Researcher: The target is a ThiS family protein from an unclassified Chloroflexota bacterium, possibly just one domain of it. The site is a patch of strands and neighbouring loops, and the binder is an antibody Fv.

The target sequence is: MNVLVEFAGISRVLTGVRDLPFSLEPGTSYRDLIRQLGTRFPALVGQVITPDGDALIPENKIALNGRRMIQESEMDTFPCEGDRLVLMSILAGG

The starting heavy and light chains are: VH: QVQLVESGGGVVQPGGSLRLSCAASGFTFSKATMHWVRQVPGKGLEWVAIIFEDGNLPYYADSVQGRFTISRDNSKKTLFLRMNSLRAEDTAVYYCAKDDEETGTIAYWGQGTLVTVSS VL: DIQMTQSPSTLSASVGDRVTITCRASQGVRNELAWYQQKPGKAPKLLIYKASSLQSGVPSRFSGSGSGTEFTLTITSLQPEDFATYYCQQDYKYVTFGQGTKVEIK

A model of the two together, with the target as the first chain:
Amino acid sequence: MNVLVEFAGISRVLTGVRDLPFSLEPGTSYRDLIRQLGTRFPALVGQVITPDGDALIPENKIALNGRRMIQESEMDTFPCEGDRLVLMSILAGG
Amino acid sequence: QVQLVESGGGVVQPGGSLRLSCAASGFTFSKATMHWVRQVPGKGLEWVAIIFEDGNLPYYADSVQGRFTISRDNSKKTLFLRMNSLRAEDTAVYYCAKDDEETGTIAYWGQGTLVTVSS
Amino acid sequence: DIQMTQSPSTLSASVGDRVTITCRASQGVRNELAWYQQKPGKAPKLLIYKASSLQSGVPSRFSGSGSGTEFTLTITSLQPEDFATYYCQQDYKYVTFGQGTKVEIK
Repeated sequence: MNVLVEFAGISRVLTGVRDLPFSLEPGTSYRDLIRQLGTRFPALVGQVITPDGDALIPENKIALNGRRMIQESEMDTFPCEGDRLVLMSILAGG
Repeated sequence: QVQLVESGGGVVQPGGSLRLSCAASGFTFSKATMHWVRQVPGKGLEWVAIIFEDGNLPYYADSVQGRFTISRDNSKKTLFLRMNSLRAEDTAVYYCAKDDEETGTIAYWGQGTLVTVSS
Repeated sequence: DIQMTQSPSTLSASVGDRVTITCRASQGVRNELAWYQQKPGKAPKLLIYKASSLQSGVPSRFSGSGSGTEFTLTITSLQPEDFATYYCQQDYKYVTFGQGTKVEIK
């Protein structure tokens, strides 16, 4: 299945790209995707992704389809075909 | 006891600009996902824009992309919609709306403010 | 962009009738579908979220069903206060409303 990962804020600086299509095996969770992102873009590890490579550092989120943020309790759930995922930092508005 | 009160509607010429405000009370505004939704009088609902708690990464309907800007001031508990390059088809009642955080669904609405774009 | 199509556009019914409104999505939206009621001059009111969950304070005569691309709102015994316009709304990918179904007294 195919998803689009977009990088915003510090993630865009660290990866050097705006977005990247990913072809995922069936049953790939958001946690598995975070691991793949850390492998593909090592500069994210320790800045956006935890040193263990399996979670986001607390100020970083994944936005799903322009609608909702993926909560920590949802990280073992799965994206779907055609999902658009934005890796971003939360900043206070203002 | 969620309350949302829109203001700033009025009559404006095509190509003009307007800023809508929504005063919020009865909930923790800084944690809420907020929307603008509009309705042409006598017609259906059209979603306009969403903004998350951080104010970054807003999303817009295609019909307003590049012309409208959603923003928020969490310290003043106020949501904004800045509308530029207004067109006759932007004439509508504009609703401020709030997600219910537990259900993730738009659950609370203001009473709306009318924007009329006419020459 | 996910388009939502409601049918019928207008429905005439009597008090006590069972009313069924359908909503079809142009793409699968899982269970990310809500139903709203709107009376003239009022803001919409949420009835059903996540396709089938009843919003707090909404009478049990309202029910929702479906998943993916086809959804149904049912009112099992229409009351005088139920004459209104009903909208479905997906929020799987951005937010899109159906065009509305007006339920009129006959």

How do they meet?

Modeller: Numbering each chain sequentially, with no antibody scheme, target Arg67 forms salt bridges with heavy Asp99 and light Asp91. Heavy CDR2 lies across the target's Gly66 to Met69 and Val86 to Leu91 stretches, while light CDR3 reaches its Asn65, Gly82 and Asp83. All structures and outcomes here are computed rather than measured, with each effect drawn from comparing predicted interfaces.

Researcher: Would light R30H/K93P tighten or loosen the grip on the target?

Modeller: Loosen it greatly, the prediction says. Light Arg30 rests against target Cys80, while light Lys93 touches target Asn65 and hydrogen bonds to the target's Gly82 backbone. The mutant cannot be placed reliably. Proline may distort light CDR3 as well as removing that bond, but the swaps cannot be judged separately. The starting design remains the current lead.

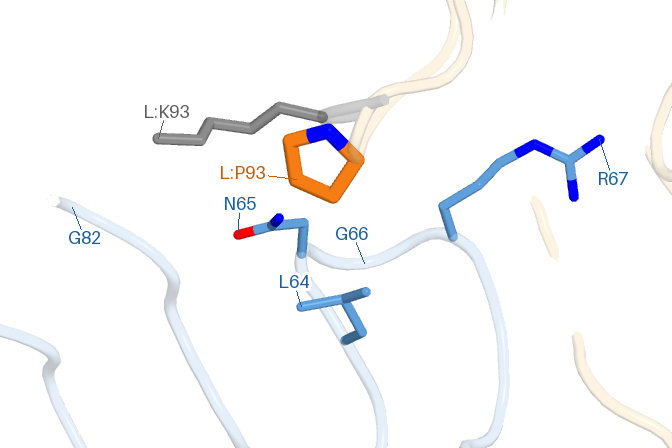
Light K93P laid onto the earlier pose near target Asn65 and Gly82, with the old side chain gray, the new one orange and target residues blue. The close-ups each come from a single predicted structure, whose polar contacts are dashed; only those that persist from model to model count as bonds in the text.

Researcher: Predict the outcome of heavy H35W on complex formation.

Modeller: It is predicted to be disfavoured, so the swap is dropped. Heavy His35, in CDR1, only grazes target Arg67, and with tryptophan no dependable arrangement emerges. The larger ring may crowd the space around that arginine.

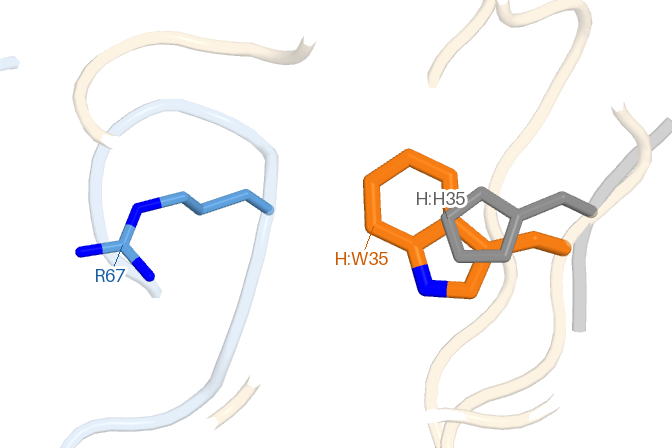
Heavy H35W with target Arg67.

Researcher: How does heavy Y59I change affinity?

Modeller: It probably lowers it a great deal, going by the prediction. Heavy Tyr59, in CDR2, lies against target Gly66, and the isoleucine mutant has no trustworthy placement. Glycine leaves its backbone exposed, which a flat ring may cover better than a short, branched side chain. Tyrosine stays.

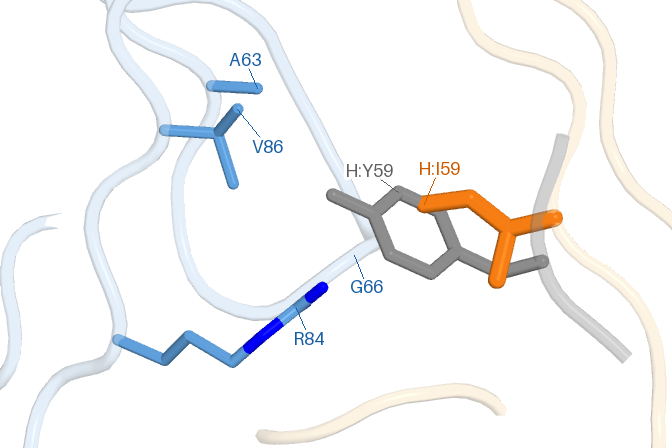
Heavy Y59I with target Ala63, Gly66, Arg84 and Val86.

Researcher: Comment on whether heavy D54I/N56S favours or disfavours binding.

Modeller: It is predicted to do neither. Heavy position 54 leans on target Ile90 as either aspartate or isoleucine. Heavy Asn56 sits against target Leu91, whereas serine merely brushes the target's Met88, Ser89 and Leu91. These CDR2 swaps could each be neutral here, or they could cancel out. The current lead is unchanged.

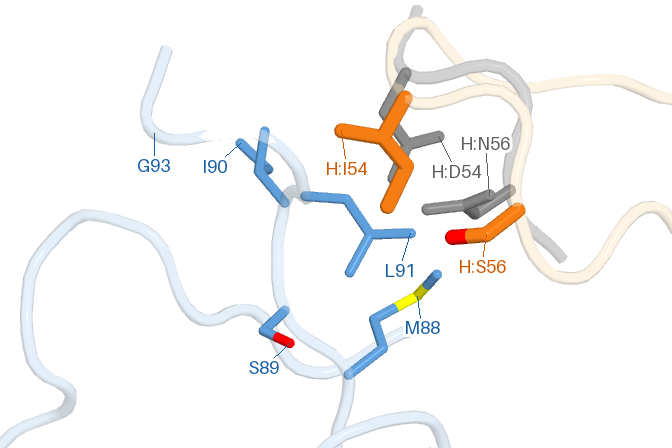
Heavy D54I/N56S with target Met88, Ser89, Ile90 and Leu91.

Researcher: Would heavy G104N tighten or loosen the grip?

Modeller: It is expected to loosen it sharply, so glycine stays. Heavy Gly104, in CDR3, hydrogen bonds through its backbone to target Arg67, and the mutant's position on the target is uncertain. The loop may need glycine's flexibility, or may lack room for a side chain.

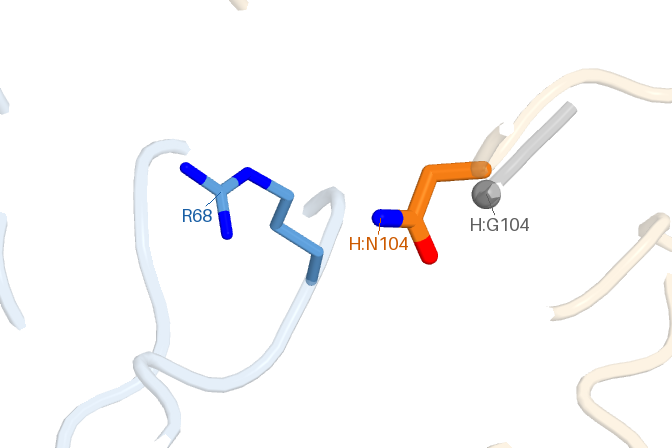
Heavy G104N with target Arg68.

Researcher: What is the prediction for complex formation with heavy N56Y and light R30I?

Modeller: It is predicted to be favoured, and this mutant becomes the current lead. Where heavy Asn56 meets target Leu91, tyrosine lies on target Met88 and Ser89 and hydrogen bonds to the backbone of target Gly9. In light CDR1, Ile30 makes fainter contact with target Cys80 than arginine does, and heavy Leu57 loses target Val86. The tyrosine's broad ring and hydroxyl look the likelier source of the gain, though this pair cannot establish that.

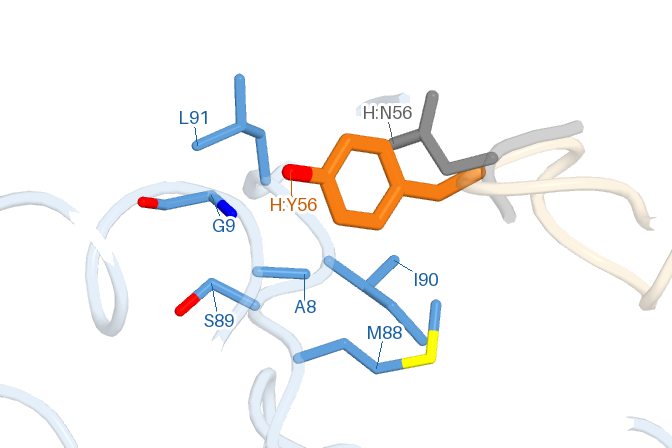
Heavy N56Y with target Gly9, Met88, Ser89 and Leu91.

Researcher: How does heavy Y56A/T105D change affinity?

Modeller: It lowers the predicted affinity, and neither swap is kept. Heavy Ala56 touches target Ile90 but gives up the tyrosine's hydrogen bond and its packing against target Met88 and Ser89. Heavy position 105, in CDR3, only skims target Arg67 either way, so the added acid gains no salt bridge. Losing the ring plausibly matters, but the aspartate may contribute.

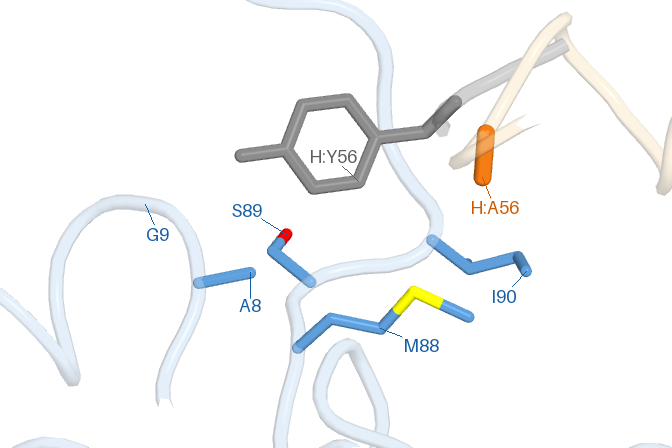
Heavy Y56A with target Gly9, Met88, Ser89 and Ile90.

Researcher: Does heavy F52Y with light Y92P favour or disfavour binding?

Modeller: It strongly disfavours modelled binding and is set aside. Heavy Phe52 lies across target Arg67, Arg68 and Met69. Light Tyr92 hydrogen bonds to target Asp83 and, through its backbone, to target Asn65. No reliable complex emerges for the mutant. The added hydroxyl might be hard to bury, proline might bend light CDR3, or both.

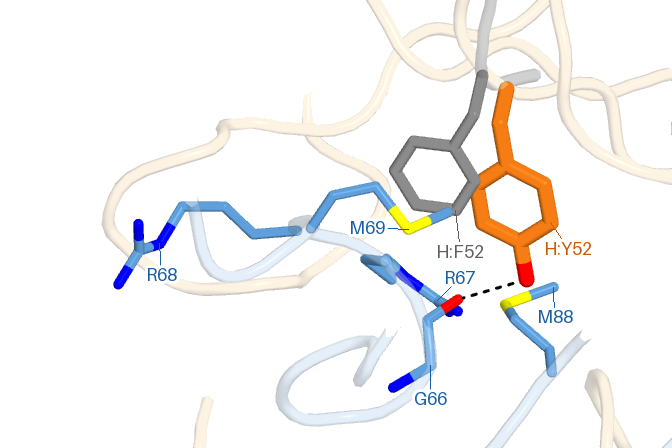
Heavy F52Y with target Arg67, Arg68, Met69 and Met88.

Researcher: Would light D91R tighten or loosen the grip?

Modeller: Loosen it severely, by prediction, so the current lead stands. Light Asp91 nestles against target Arg67 in a salt bridge, and the mutant finds no convincing fit. Reversing the charge presumably replaces that attraction with repulsion, while also adding bulk.

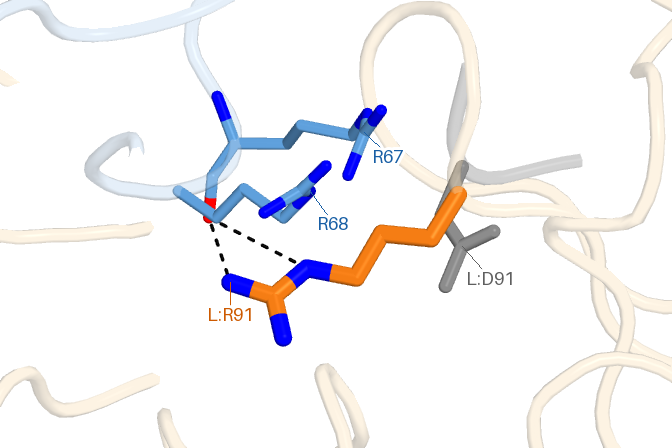
Light D91R with target Arg67 and Arg68.

Researcher: Predict the outcome of light D91E/Y92R on complex formation.

Modeller: It is predicted to be favoured, and both swaps join the current lead. Light Glu91 keeps the packing and salt bridge with target Arg67. Light Arg92 keeps the backbone bond to target Asn65, and forms a salt bridge with target Asp83 where tyrosine offers a hydrogen bond. Light CDR3 now pairs opposite charges at both positions, which may explain the gain, although neither swap is isolated.

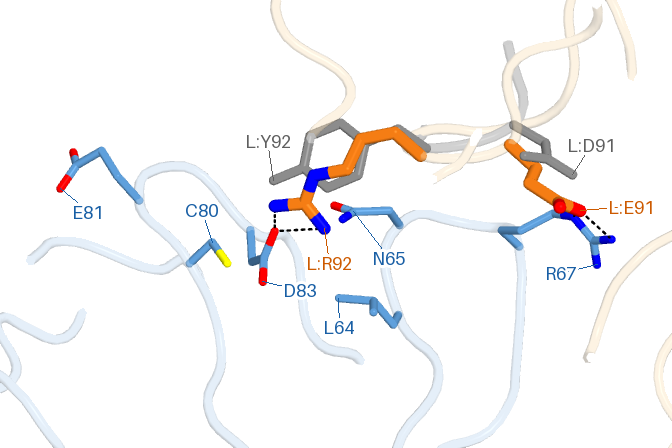
Light D91E/Y92R with target Asn65, Arg67, Glu81 and Asp83.

Researcher: How does heavy I50L with light E91T change affinity?

Modeller: The computed affinity falls steeply, and the pair is dropped. Heavy Ile50 and light Glu91 both press against target Arg67, and the mutant cannot be positioned with any certainty. Threonine cannot supply the salt bridge, and leucine's different branching may also spoil the fit around the arginine.

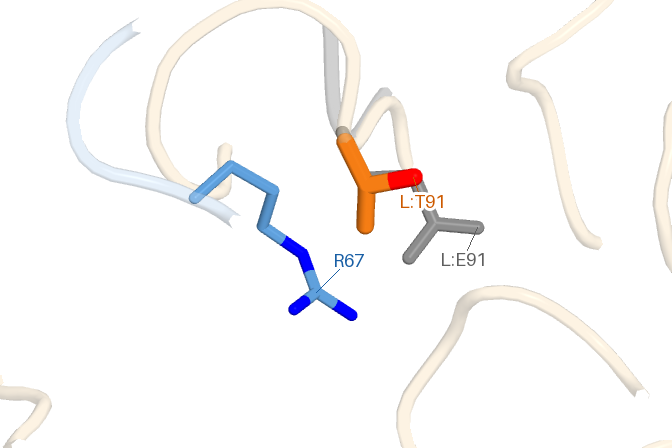
Light E91T laid onto the earlier pose, with target Arg67.

Researcher: Comment on whether heavy D54I alone favours or disfavours binding.

Modeller: It favours predicted binding and enters the current lead. Heavy Asp54 rests on target Ile90, whereas isoleucine settles against the target's Lys61, Met69 and Met88. Heavy Phe52 adds contact with target Gly66 and Met88, and heavy Tyr56 now bonds to the backbone of target Ser89. Hydrophobic packing against the methionines seems to outweigh a lost salt bridge between heavy Glu53 and target Lys61. The same swap brings no gain alongside heavy N56S, so either the serine masks its benefit or the benefit depends on the swaps adopted since.

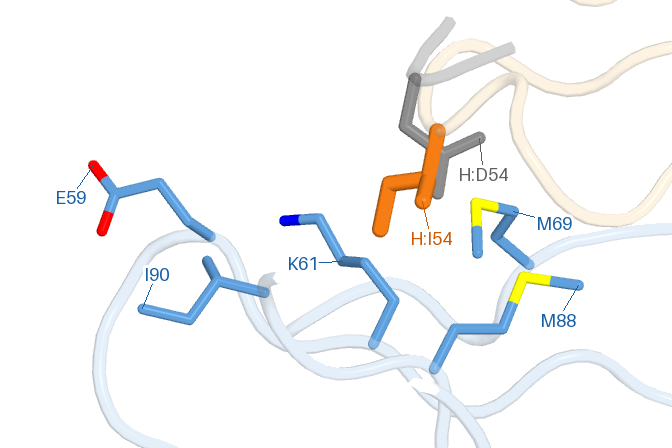
Heavy D54I with target Lys61, Met69, Met88 and Ile90.

Researcher: Would heavy L57W/T105E tighten or loosen the grip?

Modeller: It is expected to loosen it greatly, and is not kept. Heavy Trp57 retains the leucine's contact with target Met88 and adds the target's Ala8 and Gly9, while heavy Glu105, like threonine, hardly reaches target Arg67. However, heavy Phe52 loses target Gly66, heavy Ile54 loses target Met88, and heavy Tyr56 loses target Ala8. The bulky ring may displace its neighbours, though the glutamate could share the blame.

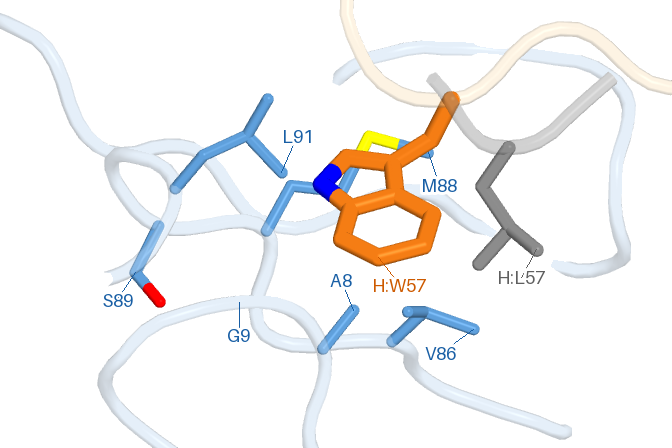
Heavy L57W with target Ala8, Gly9 and Met88.

Researcher: What is predicted for complex formation with heavy Y56A and light I30D?

Modeller: It is predicted to be heavily disfavoured, so the current lead holds. Heavy Tyr56 covers target Ala8, Ser89 and Leu91, and alanine trades those contacts and the hydrogen bond for target Ile90. Light Ile30 touches target Cys80, while aspartate has no lasting partner. Heavy Glu53 gains target Ile90, but heavy Phe52 loses target Gly66 and Met88, and heavy Ile54 loses target Lys61. The tyrosine may help seat all of heavy CDR2, although both alanine mutants carry another swap.

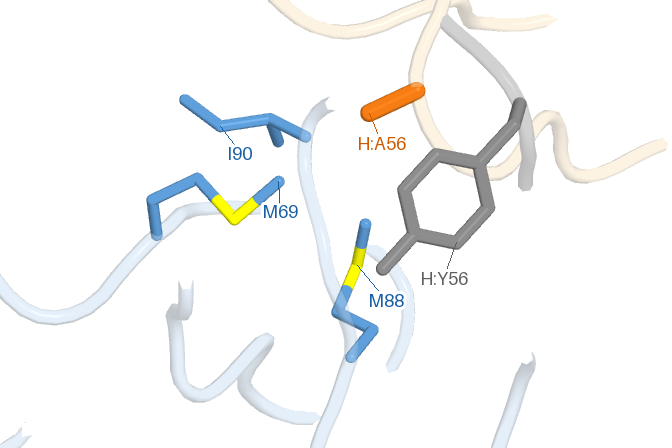
Heavy Y56A, with the old binder laid onto the new pose, near target Met69, Met88 and Ile90.

Researcher: How does heavy F52V change affinity?

Modeller: It is predicted to lower it drastically. Heavy Phe52 now spans target Gly66 through Met69 as well as Met88, and the valine mutant yields no dependable complex. Valine is probably too small to cover that surface, and phenylalanine stays.

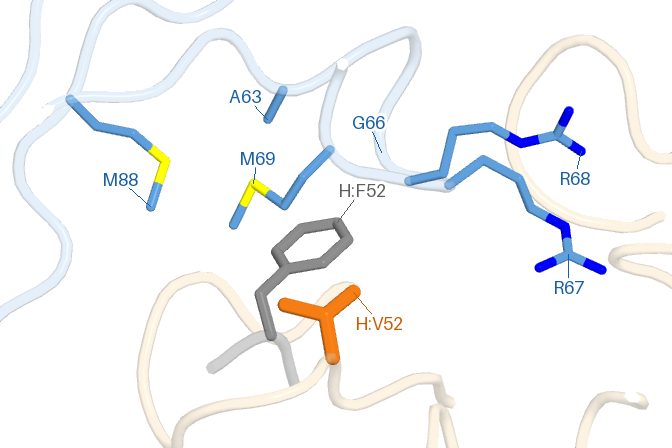
Heavy F52V with target Gly66, Arg67, Arg68, Met69 and Met88.

Researcher: Does light Y94D favour or disfavour binding?

Modeller: It disfavours computed binding by a wide margin and is dropped. Light Tyr94, in CDR3, shares a backbone-to-backbone hydrogen bond with target Asn65, lies on target Gly66 and hydrogen bonds to target Arg84. Aspartate only brushes target Asn65 and Arg67. Light Lys93 also loses its packing against target Asn65, though heavy Ile54 gains target Asn60. Despite the nearby arginines, a short acid apparently cannot replace the ring's reach and surface.

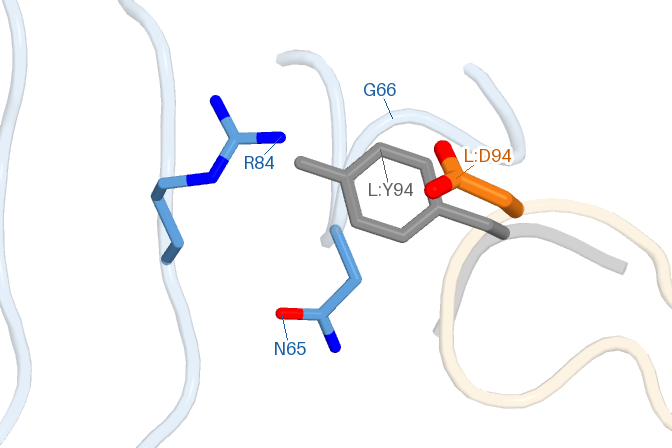
Light Y94D with target Asn65, Gly66 and Arg84.

Researcher: Which design comes out best overall?

Modeller: The one carrying heavy D54I/N56Y and light R30I/D91E/Y92R. It is predicted to bind far better than the start, and its interface is modelled with confidence.

Its sequence is: VH: QVQLVESGGGVVQPGGSLRLSCAASGFTFSKATMHWVRQVPGKGLEWVAIIFEIGYLPYYADSVQGRFTISRDNSKKTLFLRMNSLRAEDTAVYYCAKDDEETGTIAYWGQGTLVTVSS VL: DIQMTQSPSTLSASVGDRVTITCRASQGVINELAWYQQKPGKAPKLLIYKASSLQSGVPSRFSGSGSGTEFTLTITSLQPEDFATYYCQQERKYVTFGQGTKVEIK

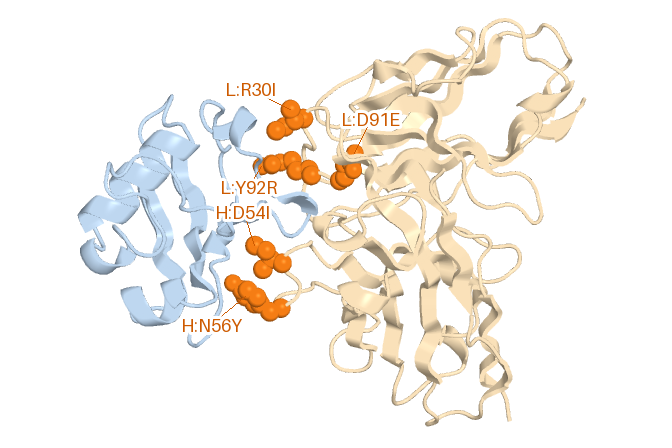
The whole final complex, with the target pale blue, the binder pale orange and side chains that differ from the start as orange spheres.

Researcher: What does this target want from a binder?

Modeller: The predictions favour surrounding target Arg67 with heavy Asp99, an acid at light 91, the packing of heavy Ile50 and the backbone of heavy Gly104. Around target Met69 and Met88, they favour hydrophobic and aromatic side chains: heavy Phe52, Ile54, Tyr56 and Leu57. Tyrosines at heavy 59 and light 94 cover target Gly66, and arginine at light 92, accompanied by Glu91, complements target Asp83.

They argue against removing or reversing the charge at light 91, shrinking the aromatic contacts, and enlarging heavy 35 or 104. On the less certain evidence of paired swaps, they also discourage prolines in light CDR3, tryptophan at heavy 57 and acids at heavy 105.